Substitutions in a minibinder against TusB

The target is TusB, a small sulfur relay protein from Gammaproteobacteria. The binding site spans helices, strands and loops, including much of the protein's C-terminal end, and a 64-residue minibinder meets it with two helices.

Target sequence: MLHIISISSGHEVLFERIARGDVLLFIESAVLCLHKNSQAAQAILANNQQFEFHALQADLLARGLTADKIISGINIVDYQGFVTLTLTHKVIKTWS

Starting binder sequence: QSEAEEQIEEYLRTIRLLVRSVVRHYMRTGDVKMMETMLGLLAKGAKIKLKKLFEMLAEEKANQ

Predicted starting complex, target first:
Amino acid sequence: MLHIISISSGHEVLFERIARGDVLLFIESAVLCLHKNSQAAQAILANNQQFEFHALQADLLARGLTADKIISGINIVDYQGFVTLTLTHKVIKTWS
Amino acid sequence: QSEAEEQIEEYLRTIRLLVRSVVRHYMRTGDVKMMETMLGLLAKGAKIKLKKLFEMLAEEKANQ
Repeated sequence: MLHIISISSGHEVLFERIARGDVLLFIESAVLCLHKNSQAAQAILANNQQFEFHALQADLLARGLTADKIISGINIVDYQGFVTLTLTHKVIKTWS
Repeated sequence: QSEAEEQIEEYLRTIRLLVRSVVRHYMRTGDVKMMETMLGLLAKGAKIKLKKLFEMLAEEKANQ
């Protein structure tokens, strides 16, 4: 299942409601949650083995989030990667 | 609501987020060529996905 994440909080509740192996794509301002110093980054790292984490490159670049500023284990995808994720997953959920 | 109908609605929300993201990126950069390319990719992807979702809806209705 693909989850598209544009919320900046409530990720702990989200992680309790989704399944092991689910794919998460962070977009828009939600990518700030991937910053090493963010509160949300700890919850994401704790779930790194259960879920596949992606972030939209355009939204990272817009906010000055280079790879060295975000937590490890995040797959950076472009718009083609975003479209591909929507085609390769039968079920999609948006969180906004 | 059926599973297919729910997935069509979720995909419409996904399209809205994708289009918004591409437009905002264009507004920041002024790069018309990049915007045209990205909207083309989105349109091609949407045609494929919506066709699959409508096929799923038709199958559900045939099995009712």

Nothing here has been measured in an assay: the structures and the effects on binding all come from a model. Each step is compared with the reference, meaning the best design so far, which at first is the starting binder.

Step 1. Binder R24, in helix 1, forms a salt bridge with target E28, while K49, in helix 2, rests on target T86 and hydrogen-bonds to the backbone of T86 and H89. Is R24->N + K49->H harmful or helpful? Prediction: Very harmful, apparently. N24 has no steady partner, and H49 keeps only the bond to T86. Binder Y11 and T14 gain contact with target I92. The lost polar contacts probably outweigh that gain, though this step cannot separate the two substitutions.

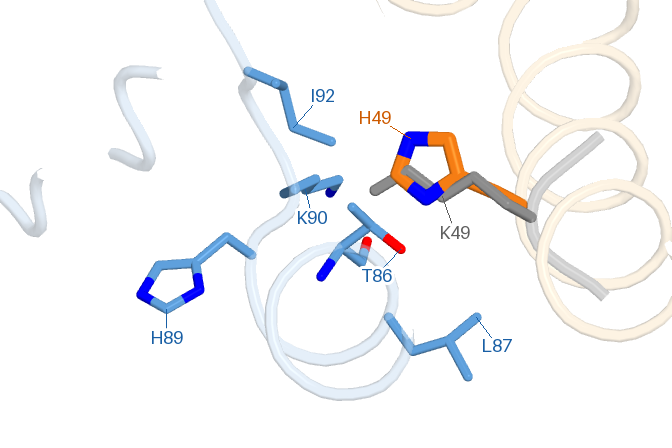
K49->H beside target T86, H89 and K90, with the old side chain in gray, the new one in orange and target residues in blue. Dashes in these pictures mark polar contacts in a single prediction; a bond that most other predictions lack is treated as absent in the text.

Step 2. Binder L17, in helix 1, lies against target I27 and T94. Does binding rise after L17->Y? Prediction: Yes, it rises, and Y17 joins the reference. The tyrosine contacts target I27 and E28, and binder L41 now reaches target V83. A broad aromatic ring may cover this target loop better than leucine does.

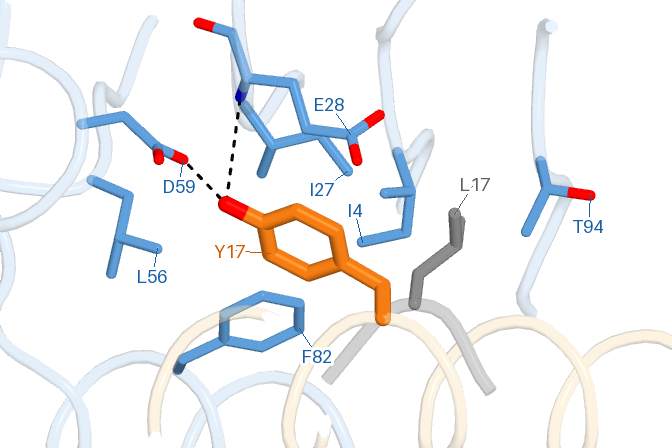
L17->Y among target I27, E28 and T94.

Step 3. Binder K49 hydrogen-bonds to the target backbone at T86 and H89. Does K49->I undermine what the reference already does well? Prediction: Yes, severely. The model can no longer place the binder with confidence. Isoleucine's side chain cannot donate hydrogen bonds to backbone carbonyls, which may be why it fares so poorly.

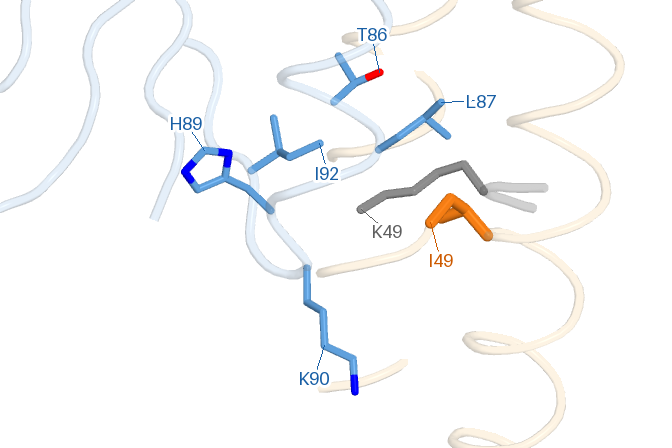
K49->I near target T86, L87 and H89.

Step 4. Would K49->H alone, replacing the lysine that bonds to target T86 and H89, be a setback for this binder? Prediction: Yes, binding worsens greatly. No reliable arrangement of the complex emerges, so the histidine is costly even with binder R24 intact. It can donate a hydrogen bond, but probably lacks the reach and steady positive charge needed here.

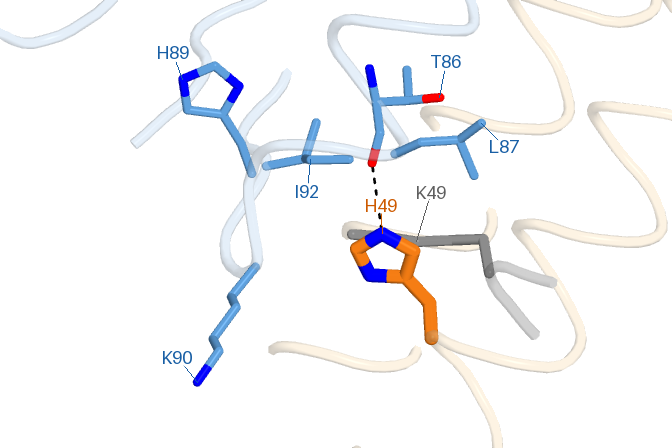
K49->H near target T86, H89 and I92.

Step 5. Binder E10, in helix 1, touches target I92 and K93 and hydrogen-bonds to both the backbone and side chain of T94. What is the expected outcome of E10->N? Prediction: Probably diminished binding. N10 keeps those contacts, although binder K49 stops packing against target T86. The local contacts do not explain the decline; losing a negative charge near target K93 is one possibility.

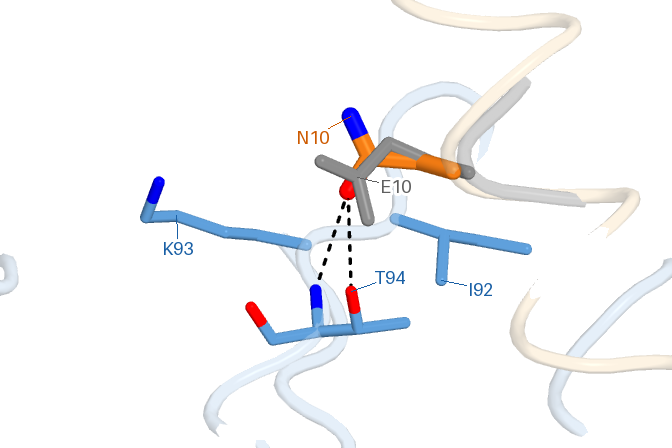
E10->N alongside target I92, K93 and T94.

Step 6. Binder E10 lies along the target strand from I92 to T94, and R20, also in helix 1, pairs with target E28. Is E10->R + R20->K harmful or helpful? Prediction: Harmful, apparently, and by a wide margin. The binder's position becomes uncertain. Reversing a charge beside target K93 is the more drastic change and a plausible cause, but neither substitution is tested alone.

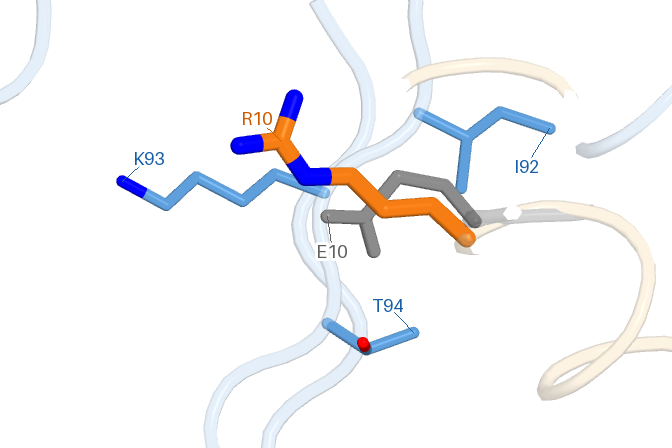
E10->R with target I92, K93 and T94.

Step 7. Binder L41, in helix 2, sits against target Q80 and V83. Does binding rise after L41->N? Prediction: No, it falls steeply. N41 only grazes those residues, and binder K49 loses its packing against target T86. A small polar amide seems a poor replacement for leucine's nonpolar surface on this target helix.

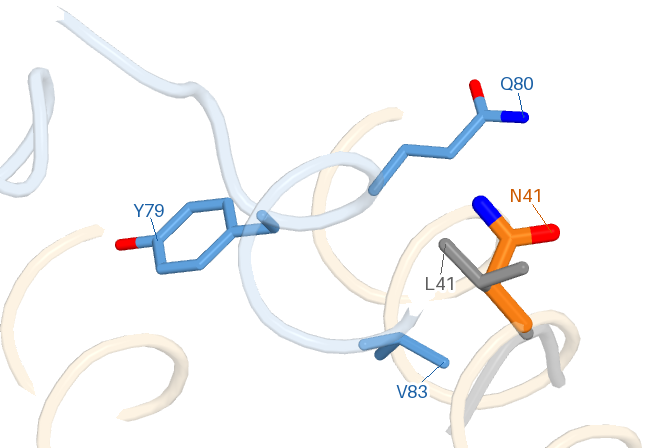
L41->N facing target Y79, Q80 and V83.

Step 8. Binder Q7, early in helix 1, touches target V91 and hydrogen-bonds to the backbone of I92. Does Q7->V undermine the reference's hold on the target? Prediction: Yes, it weakens that hold. V7 still touches V91, but the hydrogen bond is gone. Valine may be too short to make up for it with other contacts.

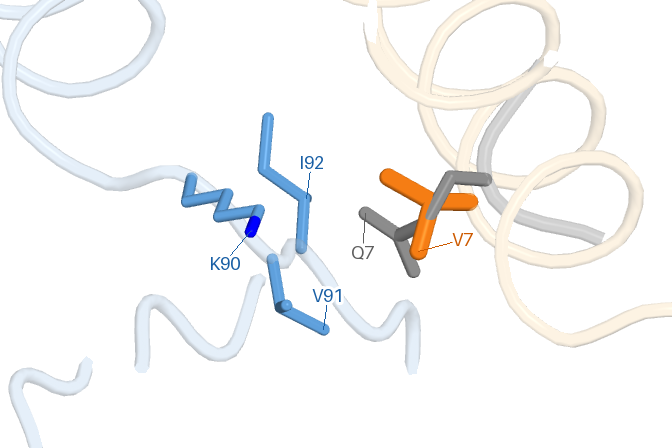
Q7->V next to target K90, V91 and I92.

Step 9. Binder L18, in helix 1, meets target Y79 and F82. Would L18->F be a move backward? Prediction: No, a move forward, and F18 is carried into the reference. Phenylalanine keeps both contacts and adds target V83. Its larger ring probably fills this aromatic, hydrophobic patch more completely.

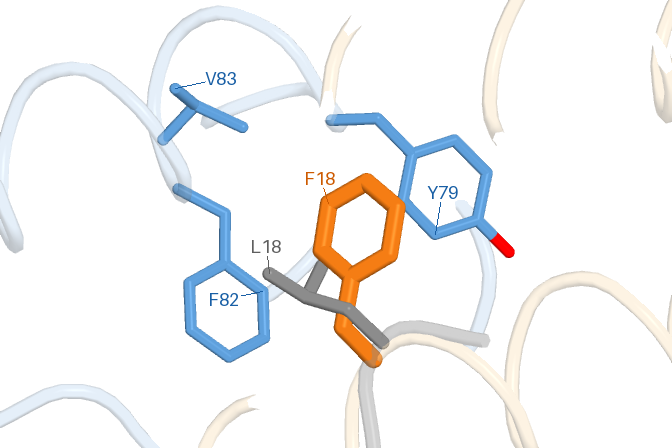
L18->F against target Y79, F82 and V83.

Step 10. Binder L42, in helix 2, only brushes target V83. What is the expected outcome of L42->K? Prediction: Probably much diminished binding. The model finds no dependable placement for the binder. So slight a contact does not explain the loss, but a charge here might disturb the packing between the binder's helices or sit poorly beside the target's hydrophobic patch.

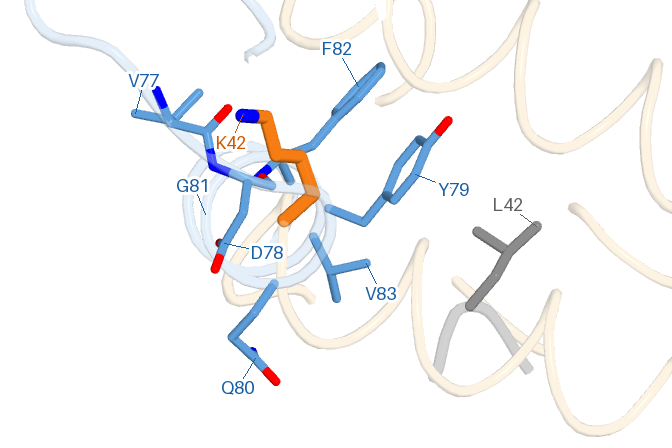
L42->K, overlaid on the earlier design's pose, near target Y79, F82 and V83.

Step 11. Binder K49 lies against target T86 and bonds to the backbone there and at H89. Is K49->L harmful or helpful? Prediction: Strongly harmful, apparently. The complex is again too uncertain to describe. Leucine offers nonpolar surface but no charged tip, and together with isoleucine and histidine it suggests that the site favors an ammonium group on a long, flexible chain.

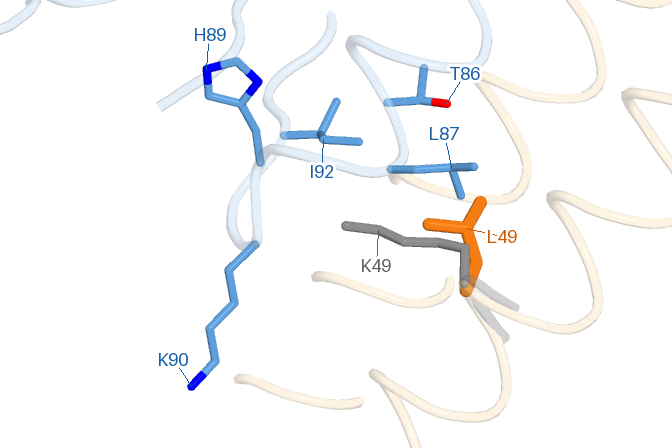
K49->L beside target T86, L87 and H89.

Step 12. In the current reference, binder Y17 contacts target I27 and T94 and hydrogen-bonds to S96. Does binding rise after Y17->F? Prediction: No, it stays about flat, and the reference keeps Y17. F17 loses the hydrogen bond but touches target S6, I27, E28 and T94. The ring therefore seems to matter more than its hydroxyl.

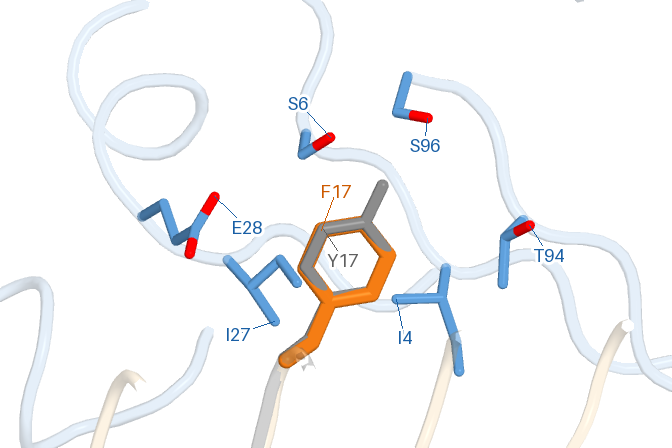
Y17->F among target S6, I27, E28, T94 and S96.

Step 13. Binder H25, in helix 1, hardly reaches target Y79, while M38, in helix 2, packs against it. Does H25->E + M38->A undermine what the reference does well? Prediction: No, it builds on it, and both substitutions enter the reference. E25 contacts target A58, and A38 still meets Y79. Binder R28 gains target L61 and binder M34 gains Y79, while binder L41 loses target V83. The smaller alanine may let the helices settle differently around Y79, but the credit belongs to the pair.

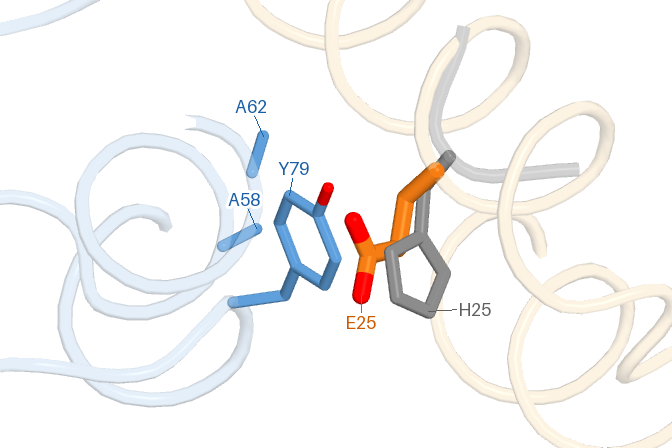
H25->E with target A58, A62 and Y79.

Step 14. Binder M34, in helix 2, now rests on target Y79. Would M34->V set this binder back? Prediction: No, it is more like standing still, and M34 stays. V34 scarcely reaches Y79. Binder E25 trades target A58 for a hydrogen bond to Y79, while binder S21 and R28 lose their packing against target Y79 and L61, respectively. These shifts may offset one another, or each may matter little.

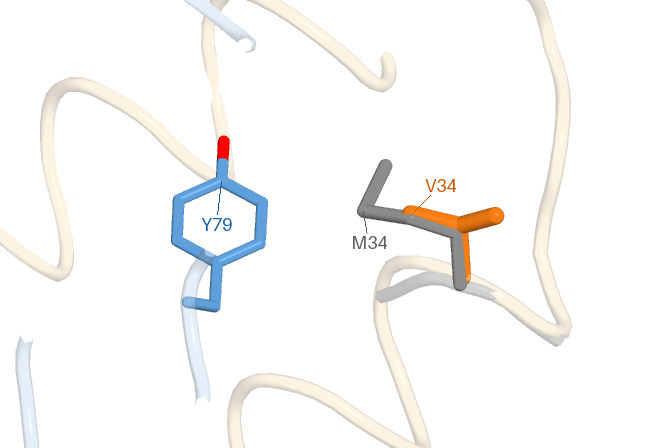
M34->V beside target Y79.

Step 15. Binder Q7 touches target V91 and bonds to the I92 backbone, and binder R20 forms a salt bridge with target E28. What is the expected outcome of Q7->M + R20->K? Prediction: Probably unchanged binding, so the reference stands. K20 preserves the salt bridge, and M7 lacks the hydrogen bond but lies against target K90 and V91. Binder M56 also reaches K90. Meanwhile, binder R13 loses its bond to target T94, binder R28 leaves target L61, and binder R24 nears the like charge of target R63. The added packing may balance these costs.

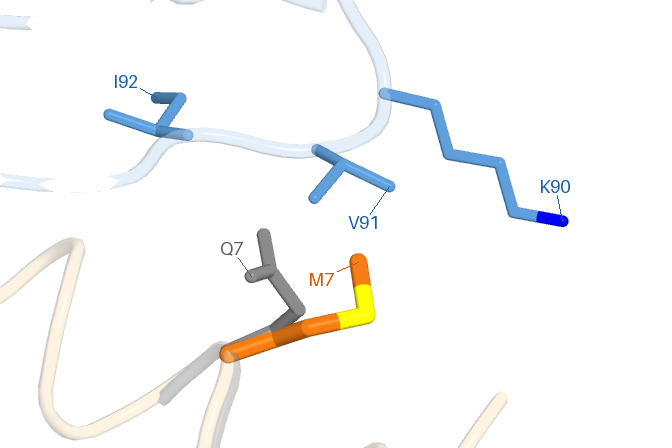
Q7->M alongside target K90, V91 and I92.

Step 16. Binder Q7 meets target V91 and I92, and binder F18 covers target Y79, F82 and V83. Is Q7->L + F18->D harmful or helpful? Prediction: Very harmful, apparently. The model gives no trustworthy view of the new contacts. Putting a carboxylate on a hydrophobic patch is a likely cause, although the leucine may contribute too.

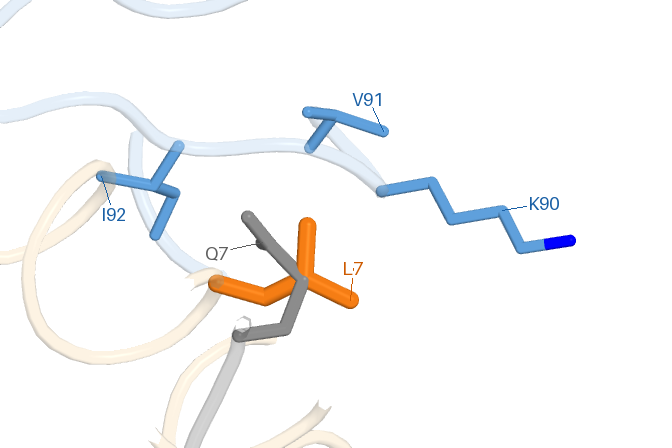
Q7->L, overlaid on the earlier design's pose, near target K90, V91 and I92.

Step 17. Binder K52, in helix 2, has no lasting contact with the target. Does binding rise after K52->E? Prediction: No, it stays roughly level, and K52 remains. E52 makes only glancing contact with target K90. Opposite charges probably gain little from so loose an encounter at the edge of the site.

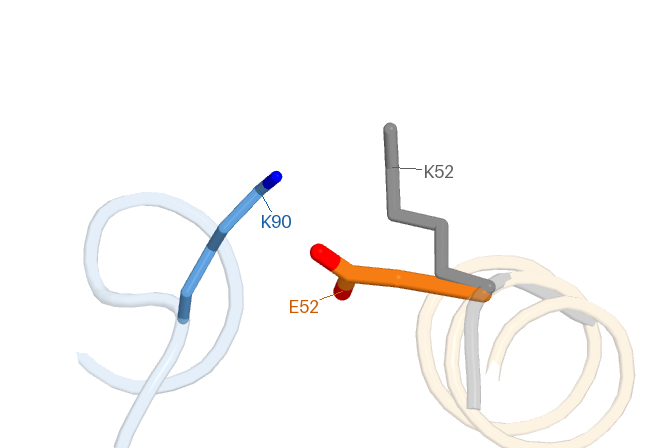
K52->E near target K90.

Step 18. Binder R13, in helix 1, hydrogen-bonds to target T94, and binder L42 lightly touches target V83. Does R13->P + L42->K undermine the reference's strengths? Prediction: Yes, drastically. The binder has no well-defined position on the target. Proline tends to break helices and may add to the damage, but L42->K alone is enough for a large predicted loss in step 10.

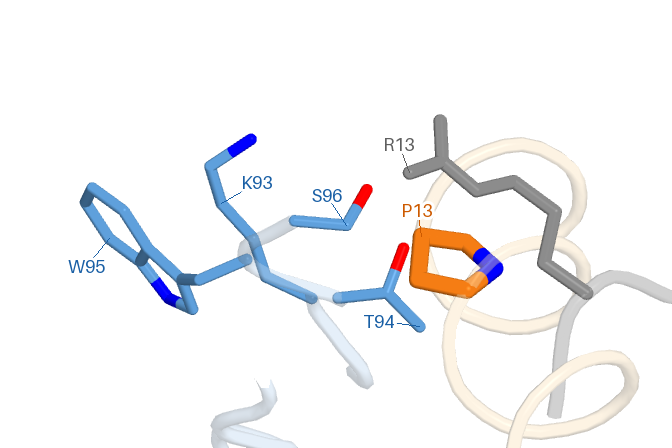
R13->P, overlaid on the earlier design's pose, near target K93, T94, W95 and S96.

The best design in the series is the one from step 13. It carries L17->Y + L18->F + H25->E + M38->A, has a confidently modelled interface and is predicted to bind far better than the starting binder.

Final binder sequence: QSEAEEQIEEYLRTIRYFVRSVVREYMRTGDVKMMETALGLLAKGAKIKLKKLFEMLAEEKANQ

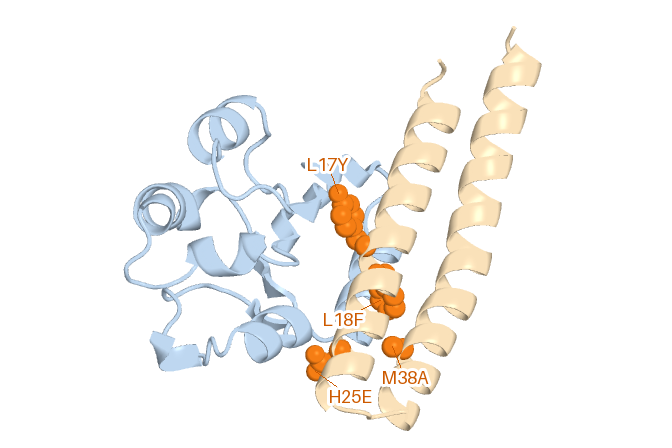
The whole final complex, with the target in pale blue, the binder in pale orange and the side chains that differ from the start as orange spheres.

What does this target want from a binder? At the center, the predictions favor two aromatic side chains: tyrosine or phenylalanine at binder position 17, against target I27, E28 and T94, and phenylalanine at 18, against target Y79, F82 and V83. Nearby, they favor leucine at binder positions 41 and 42, and E25 with A38 as a pair.

Around that center, they favor polar side chains that reach the target's backbone. Binder K49, bonding to target T86, H89 and K90 in the final model, does far better than any replacement tried. Glutamate is preferred to asparagine at binder position 10, and glutamine to valine at 7, although M7 keeps pace when paired with K20. Positive side chains at binder positions 20 and 24 face target E28, but neither position is tested alone.

The predictions tolerate valine at binder position 34 and glutamate at 52. They argue against replacing K49, or putting asparagine at 41 or lysine at 42. Arginine at 10, proline at 13 and aspartate at 18 also look best avoided, though each appears only alongside another substitution.